# Mutating a minibinder against an RNA-binding S4 domain

The starting design was a 92-residue helical minibinder against an RNA-binding S4 domain-containing protein from Mesoaciditogaceae.

Target, possibly one domain of the protein: MRLDKFLKISGIIRRRTVSQEVIELGGVTKDGRTLKPSYEVKVGDLLTVRMKNETVQIKITAIPLGNVRGSYFEIVSQKANGGELD

Starting design: QEEEEEEELIDEFEDEYKDAGEGVADLLASFIMENEMDEEKERELLKMFREVIEEGRKNGLSKAEIRRRMMKIAYDHISEAILASIKRNANQ

Co-folded model of the target and the binder:
Amino acid sequence: MRLDKFLKISGIIRRRTVSQEVIELGGVTKDGRTLKPSYEVKVGDLLTVRMKNETVQIKITAIPLGNVRGSYFEIVSQKANGGELD
Amino acid sequence: QEEEEEEELIDEFEDEYKDAGEGVADLLASFIMENEMDEEKERELLKMFREVIEEGRKNGLSKAEIRRRMMKIAYDHISEAILASIKRNANQ
């Protein structure tokens, strides 16, 4: 499943177009590398979501089959961003 | 691929910002609709976009750079909503 669709189906970002833009802005990384919206998400992926005041790491626990609501990730860590923001 | 659902609001927003680049109004309307923005926050966000467009044109920035700066502002404004969504939907 594409990363942009995963963020929508998992409920992180409601709109797929918004997911695409967040990813293109560098808001989602894996191993310190910025991902593309077309990145194929895998179970066990450790993704970092950097926001204005917080950075959250999530671990992918399942891949949705279609548009089925459910739990697809868990939070591994969360920390406040320091001083000035990017 | 899935399509955007709030086309009417997107069209109005796009008209206001058409000189800044295609699709920016579409994405910003999606950000506004996804987050329960009150009228004051929406007005302030539109003012910030107008300022970025004016400053970018004055300094000779590309449309792509202006668009990127506008999208960064929009992302920062919805960050609390995104964080809340992560916490709400996470497997515990």

All structures were model-generated, and their binding effects were predicted rather than measured.

The binder's helix 3 made most of the interface. Its Y75, I82, L83 and I86 covered a hydrophobic target surface around M51, while R67 formed a salt bridge with target E21. The tail, at N91, hydrogen-bonded backbone to backbone with target F73. From helix 1, E6 paired with target R15 and F31 rested on target V18.

Below, mutated residues belong to the binder and their contact partners to the target.

## E34→D, L83→F

Loop residue E34 grazed target R14, R15 and V18, and L83 in helix 3 lay against M51 and E54. For this mutant, predicted affinity held steady, so the starting design was kept. D34 formed salt bridges with both arginines and F83 also reached V56 and Q78, but the added contacts brought no net benefit.

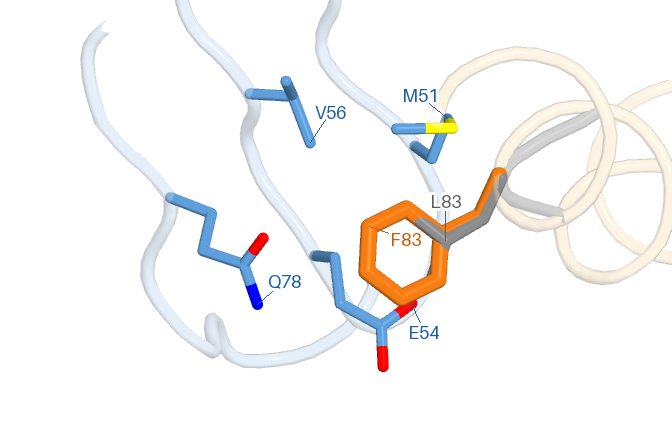
L83→F beside target M51, E54, V56 and Q78, with the old side chain gray, the new one orange and target residues blue. In every panel, a dashed line is a polar contact in that particular model; the text follows the consensus of the predictions, so the two can differ.

## D76→S, I86→V

In helix 3, D76 leaned on target K52, and I86 nestled among I12, V49, M51, F73 and I75. The mutant was expected to bind far less tightly than the starting design. It had no reliable pose. The shorter valine may have underfilled the hydrophobic pocket, though S76 could also have contributed.

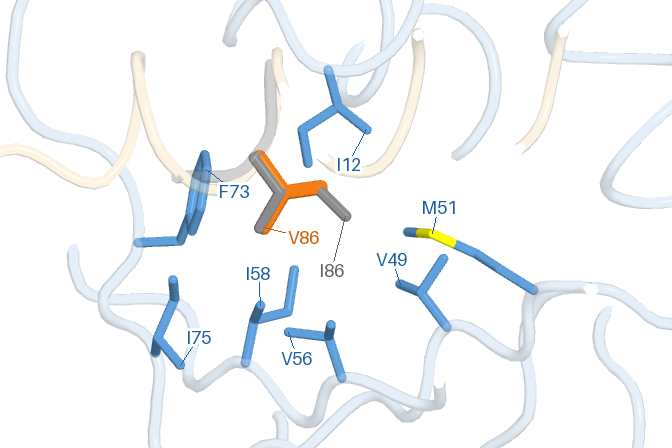
I86→V among target I12, V49, M51, F73 and I75.

## L27→W, S30→A, D76→T

In helix 1, L27 brushed target T17, V18 and E21, and S30 brushed R15 and V18; D76 rested on K52. Modelled affinity came out lower. With no trustworthy pose, crowding by tryptophan was only one possible cause.

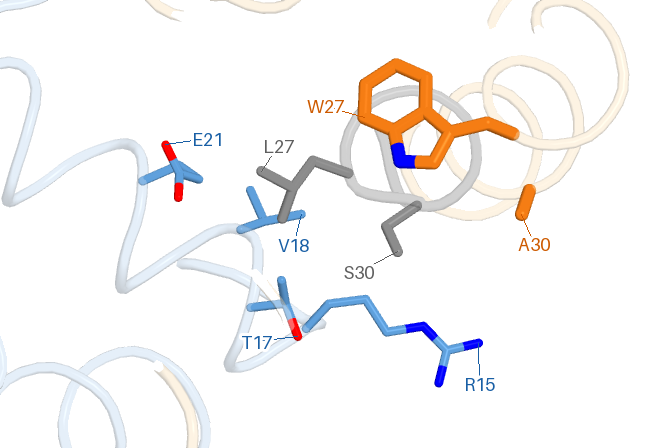
L27→W and S30→A, laid onto the earlier pose, near target R15, T17, V18 and E21.

## M33→Y, I82→N, S85→K

Loop residue M33 skimmed target R14. In helix 3, I82 contacted I13 and M51, and S85 contacted I12. Predicted affinity declined sharply, and the placement became uncertain. Burying polar asparagine against hydrophobic side chains was a plausible cost.

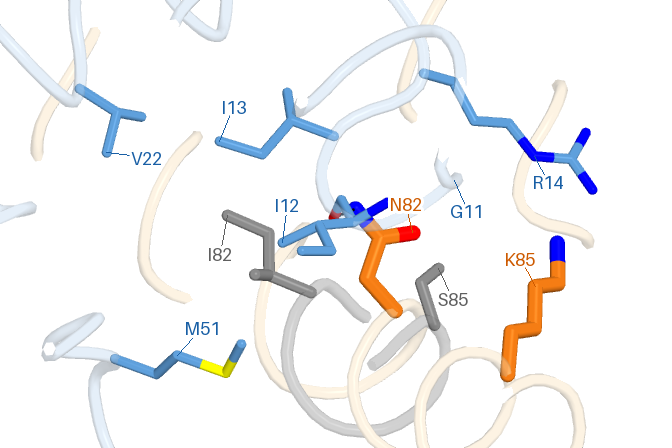
I82→N and S85→K near target I12, I13, R14 and M51.

## R67→Y, Y75→V, I82→V

Along helix 3, R67 paired with target E21, Y75 covered V22, L25 and M51 and bonded to the R50 backbone, and I82 met I13 and M51. The mutant was expected to bind about as well as the starting design, which stayed.

Y67 gave up the salt bridge, V75 kept only V22 and L25, and V82 retained both partners. New interactions, from binder E34 to the target R15 backbone and binder K87 to target E54, may have offset the losses.

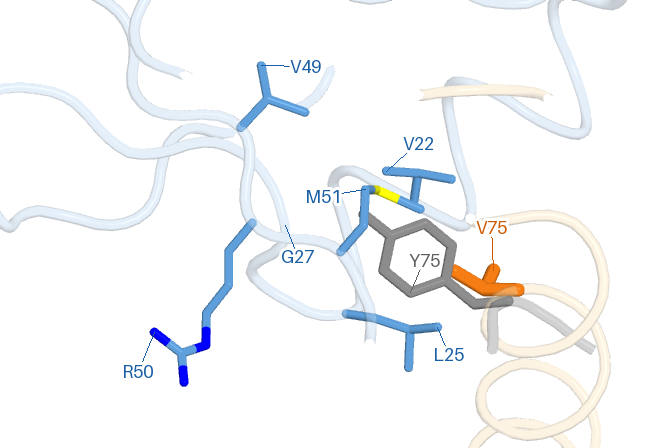
Y75→V near target V22, L25, R50 and M51.

## E6→I, F31→H, N91→M

In helix 1, E6 paired with target R15 and F31 sat on V18; the tail's N91 touched S71, E74 and the F73 backbone. Computed affinity was similar, and nothing was carried forward. I6 lost the salt bridge and H31 only grazed V18, suggesting neither original contact was essential. M91 preserved the backbone hydrogen bond, which needs no particular side chain.

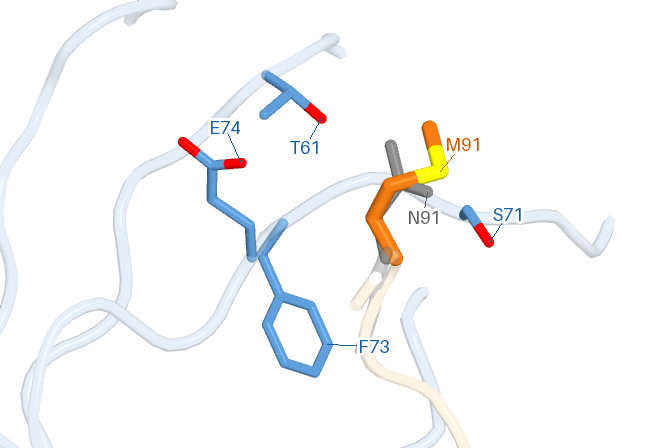
N91→M beside target S71, F73 and E74.

## M71→R, I82→F

In helix 3, M71 lay across target E21 and L25, and I82 against I13 and M51. Predicted affinity declined, with no dependable pose. Phenylalanine may have been too bulky for a site that accepted valine, or arginine may have suited L25 poorly.

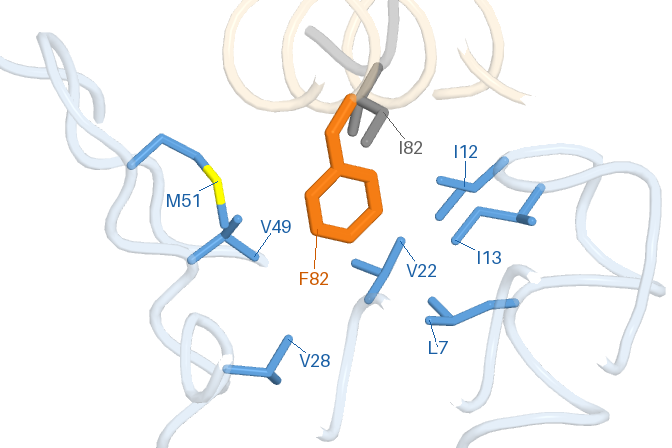
I82→F near target I12, I13, V22, V49 and M51.

## S30→D, E65→Q

S30 in helix 1 lightly touched target R15 and V18, while E65 in helix 3 had no lasting partner. The mutant was expected to bind more tightly and became the best design so far.

D30 settled against R15 and hydrogen-bonded to T17, and binder F31, M33 and E34 gained contacts nearby. An acid beside the target's arginines was the likelier explanation, although Q65, still out of contact, was not tested separately.

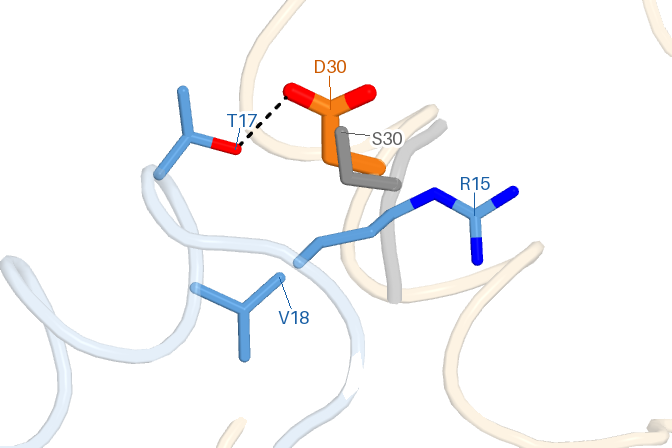
S30→D beside target R15, T17 and V18.

## I78→M, K87→R

Both helix 3 residues made only glancing contact, I78 with target V18 and K87 with I75 and Q78. Modelled affinity was far lower than for the best design so far. M78 pressed on V18 and R87 hydrogen-bonded to Q78, but binder E34, I82 and I86 lost contact with target V18, I13 and M51, respectively. The new contacts seemed to come at the expense of existing packing.

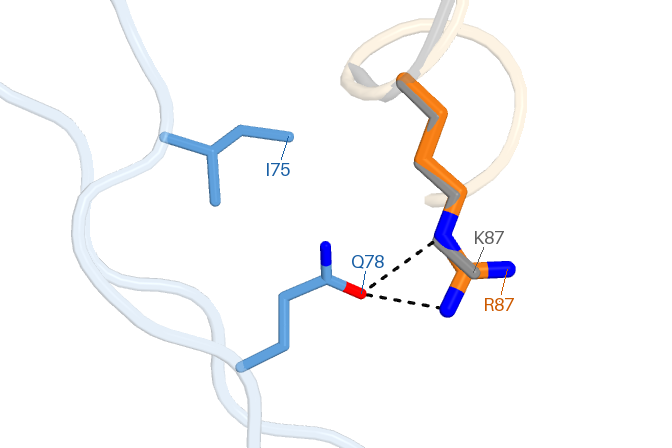
K87→R beside target I75 and Q78.

## E3→K, L27→V, D76→N

In helix 1, E3 had no stable partner and L27 now lay on target T17 and E21; D76 in helix 3 met K52. Predicted affinity held steady, and the mutations were not kept. K3 stayed out of contact, V27 retained only E21, and N76 still met K52, suggesting that position 76 needed no negative charge.

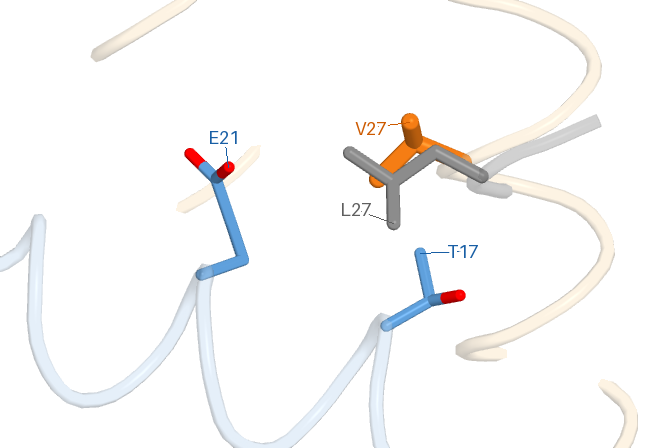
L27→V beside target T17 and E21.

## L27→M, N91→R

L27 contacted target T17 and E21. In the tail, N91 hydrogen-bonded to T61, S71 and the F73 backbone and touched E74. The mutant was expected to bind less tightly.

M27 shifted to V18, and binder D30 lost its bond to target T17. R91 kept the backbone pairing but lost the bonds to T61 and S71. Since methionine had been tolerated at 91, the cost may have come from arginine specifically or from the changes around helix 1.

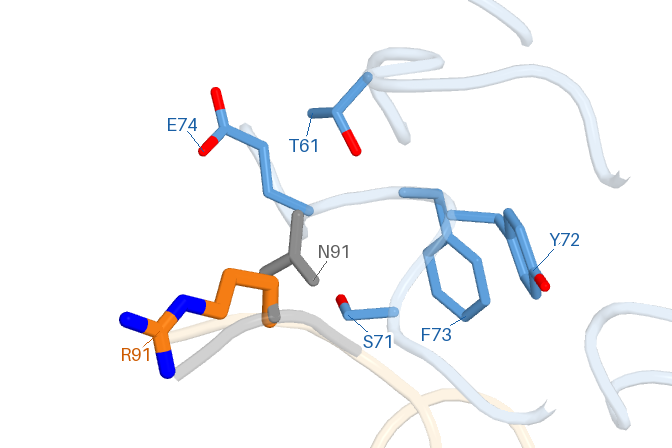
N91→R near target T61, S71, F73 and E74.

## D76→T, L83→V, K87→S

Along helix 3, D76 met target K52, L83 covered M51 and E54, and K87 skimmed I75 and Q78. Computed affinity was far lower, and no convincing pose emerged. Threonine, valine and serine all favor helices less than leucine or lysine, so helix 3 may have weakened while also covering less of M51.

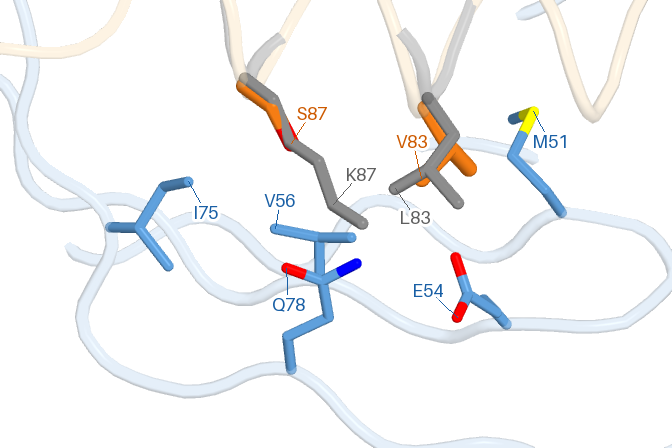
L83→V and K87→S near target M51, E54, I75 and Q78.

## E34→F, R68→S, K72→F

Loop residue E34 touched target I13, R14 and V18 and hydrogen-bonded to the R14–R15 backbone. In helix 3, R68 rested on L25 and K72 grazed it. Predicted affinity declined steeply, leaving the pose unresolved. Phenylalanine cannot supply the side-chain hydrogen bonds of an acid, which may explain part of the drop.

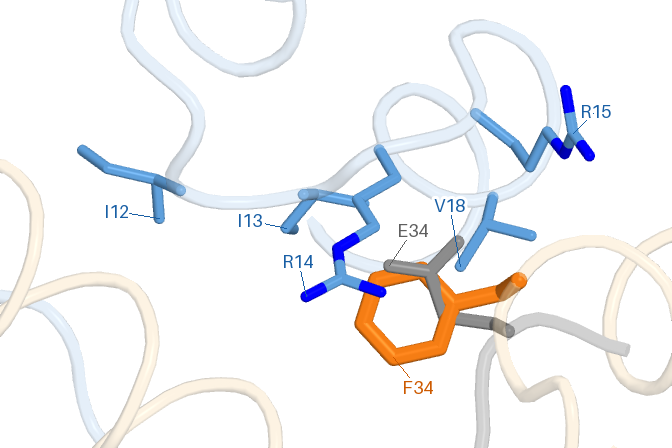
E34→F near target I13, R14, R15 and V18.

## K41→T, I82→L, K87→R

K41 in helix 2 had no regular partner. In helix 3, I82 met target I13 and M51, and K87 brushed I75 and Q78. The mutant was expected to bind more tightly and became the best design so far.

T41 remained out of contact, L82 kept only M51, and R87 bonded to Q78. Binder D26 gained a salt bridge with target R15, and D30 traded T17 for the R15 backbone, so a reseating of helix 1 may have helped. The presence of R87 here cast suspicion on I78→M for the earlier drop, although the backgrounds differed.

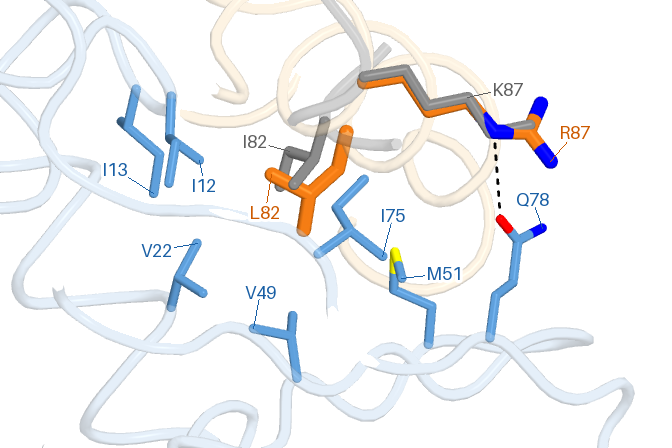
I82→L and K87→R near target I13, M51, I75 and Q78.

## D26→E, M33→E, S85→R

D26 in helix 1 paired with target R15, and loop residue M33 grazed R14. S85 in helix 3 touched I12 and bonded to the G11 and I12 backbones. Modelled affinity was higher, making this the best design so far.

E26 kept the R15 salt bridge while reaching T17 and V18, and E33 formed one with R14. R85 held on to I12 but brought positive charge close to R14. Better pairing of acids with the target's arginines probably outweighed that repulsion.

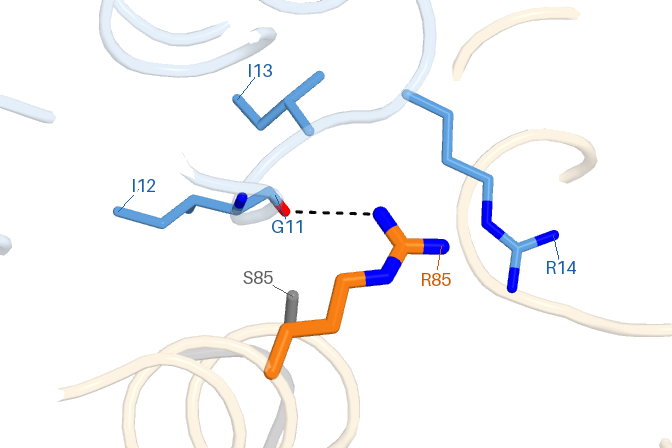
S85→R beside target G11, I12, I13 and R14.

## D76→N, A81→S

In helix 3, D76 lay against target K52, and A81 had no steady partner. Predicted affinity improved, and both mutations were carried forward. N76 still met K52 and S81 made no lasting contact, so the contacts did not explain the gain.

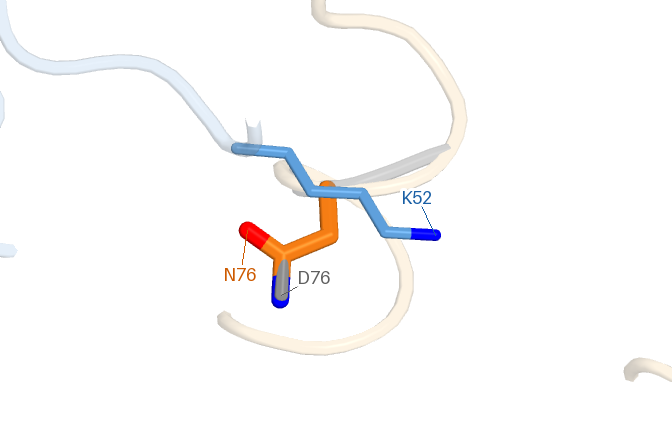
D76→N beside target K52.

## L28→I, M37→F

Neither L28 in helix 1 nor loop residue M37 consistently touched the target. The mutant was expected to bind far less tightly than the best design so far. The replacements also stayed out of contact, yet binder E33 lost its salt bridge with target R14. Altered packing within the binder may have displaced the loop.

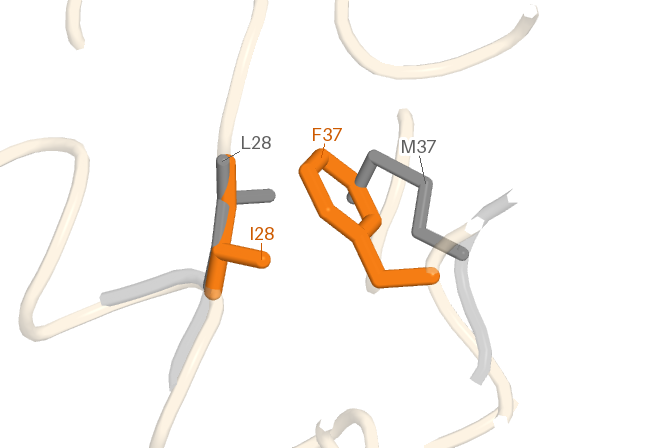
L28→I and M37→F, with no target residue close enough to draw.

## E14→D, F31→M

In helix 1, E14 had no steady partner, and F31 now only skimmed target I12, I13 and V18. Computed affinity was far lower. Neither replacement held a target contact. Despite some gains nearby, binder E26 lost its salt bridge with target R15, and D30 its bond to the R14 backbone. Either mutation may have shifted helix 1.

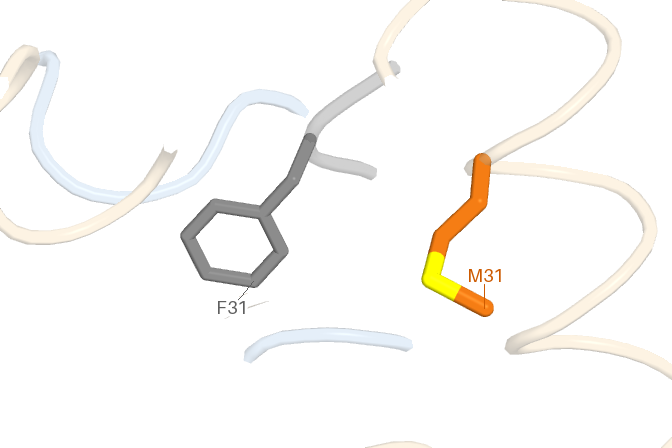
F31→M, with the old binder laid onto the new pose and no target residue close enough to draw.

## The resulting design

The best design overall was the one completed by D76→N and A81→S. It also carried D26→E, S30→D, M33→E, K41→T, E65→Q, I82→L, S85→R and K87→R. Its modelled interface was confident, and its predicted binding was far better than at the start.

Final design: QEEEEEEELIDEFEDEYKDAGEGVAELLADFIEENEMDEETERELLKMFREVIEEGRKNGLSKAQIRRRMMKIAYNHISESLLARIRRNANQ

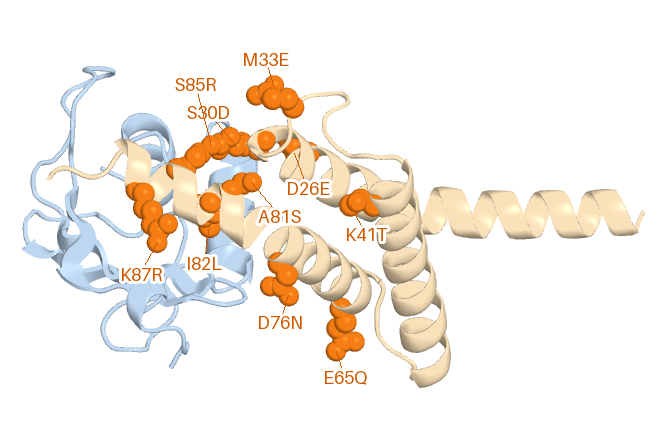
The whole final complex, with the target pale blue, the binder pale orange and side chains that differ from the start as orange spheres.

## What the predictions favored for this target

The predictions favored a hydrophobic face on binder helix 3, with M71 and Y75 over target L25, L82 and L83 on target M51, and I86 among target I12, V49, F73 and I75. Medium aliphatic residues suited position 82, leucine or phenylalanine suited 83, and asparagine or aspartate suited 76. Binder N89 and N91 secured the tail through hydrogen bonds to the target backbone.

The target's R14–R15 loop favored acids at binder positions 26, 30, 33 and 34, which offered salt bridges and backbone hydrogen bonds.

Mutations came in groups, so the warnings are tentative. The predictions argued against asparagine or phenylalanine at 82, valine at 83 or 86, serine or threonine at 76, phenylalanine at 34 and methionine at 78. They also called for care at binder L28, M37 and F31, where changes accompanied large predicted losses despite little direct contact with the target.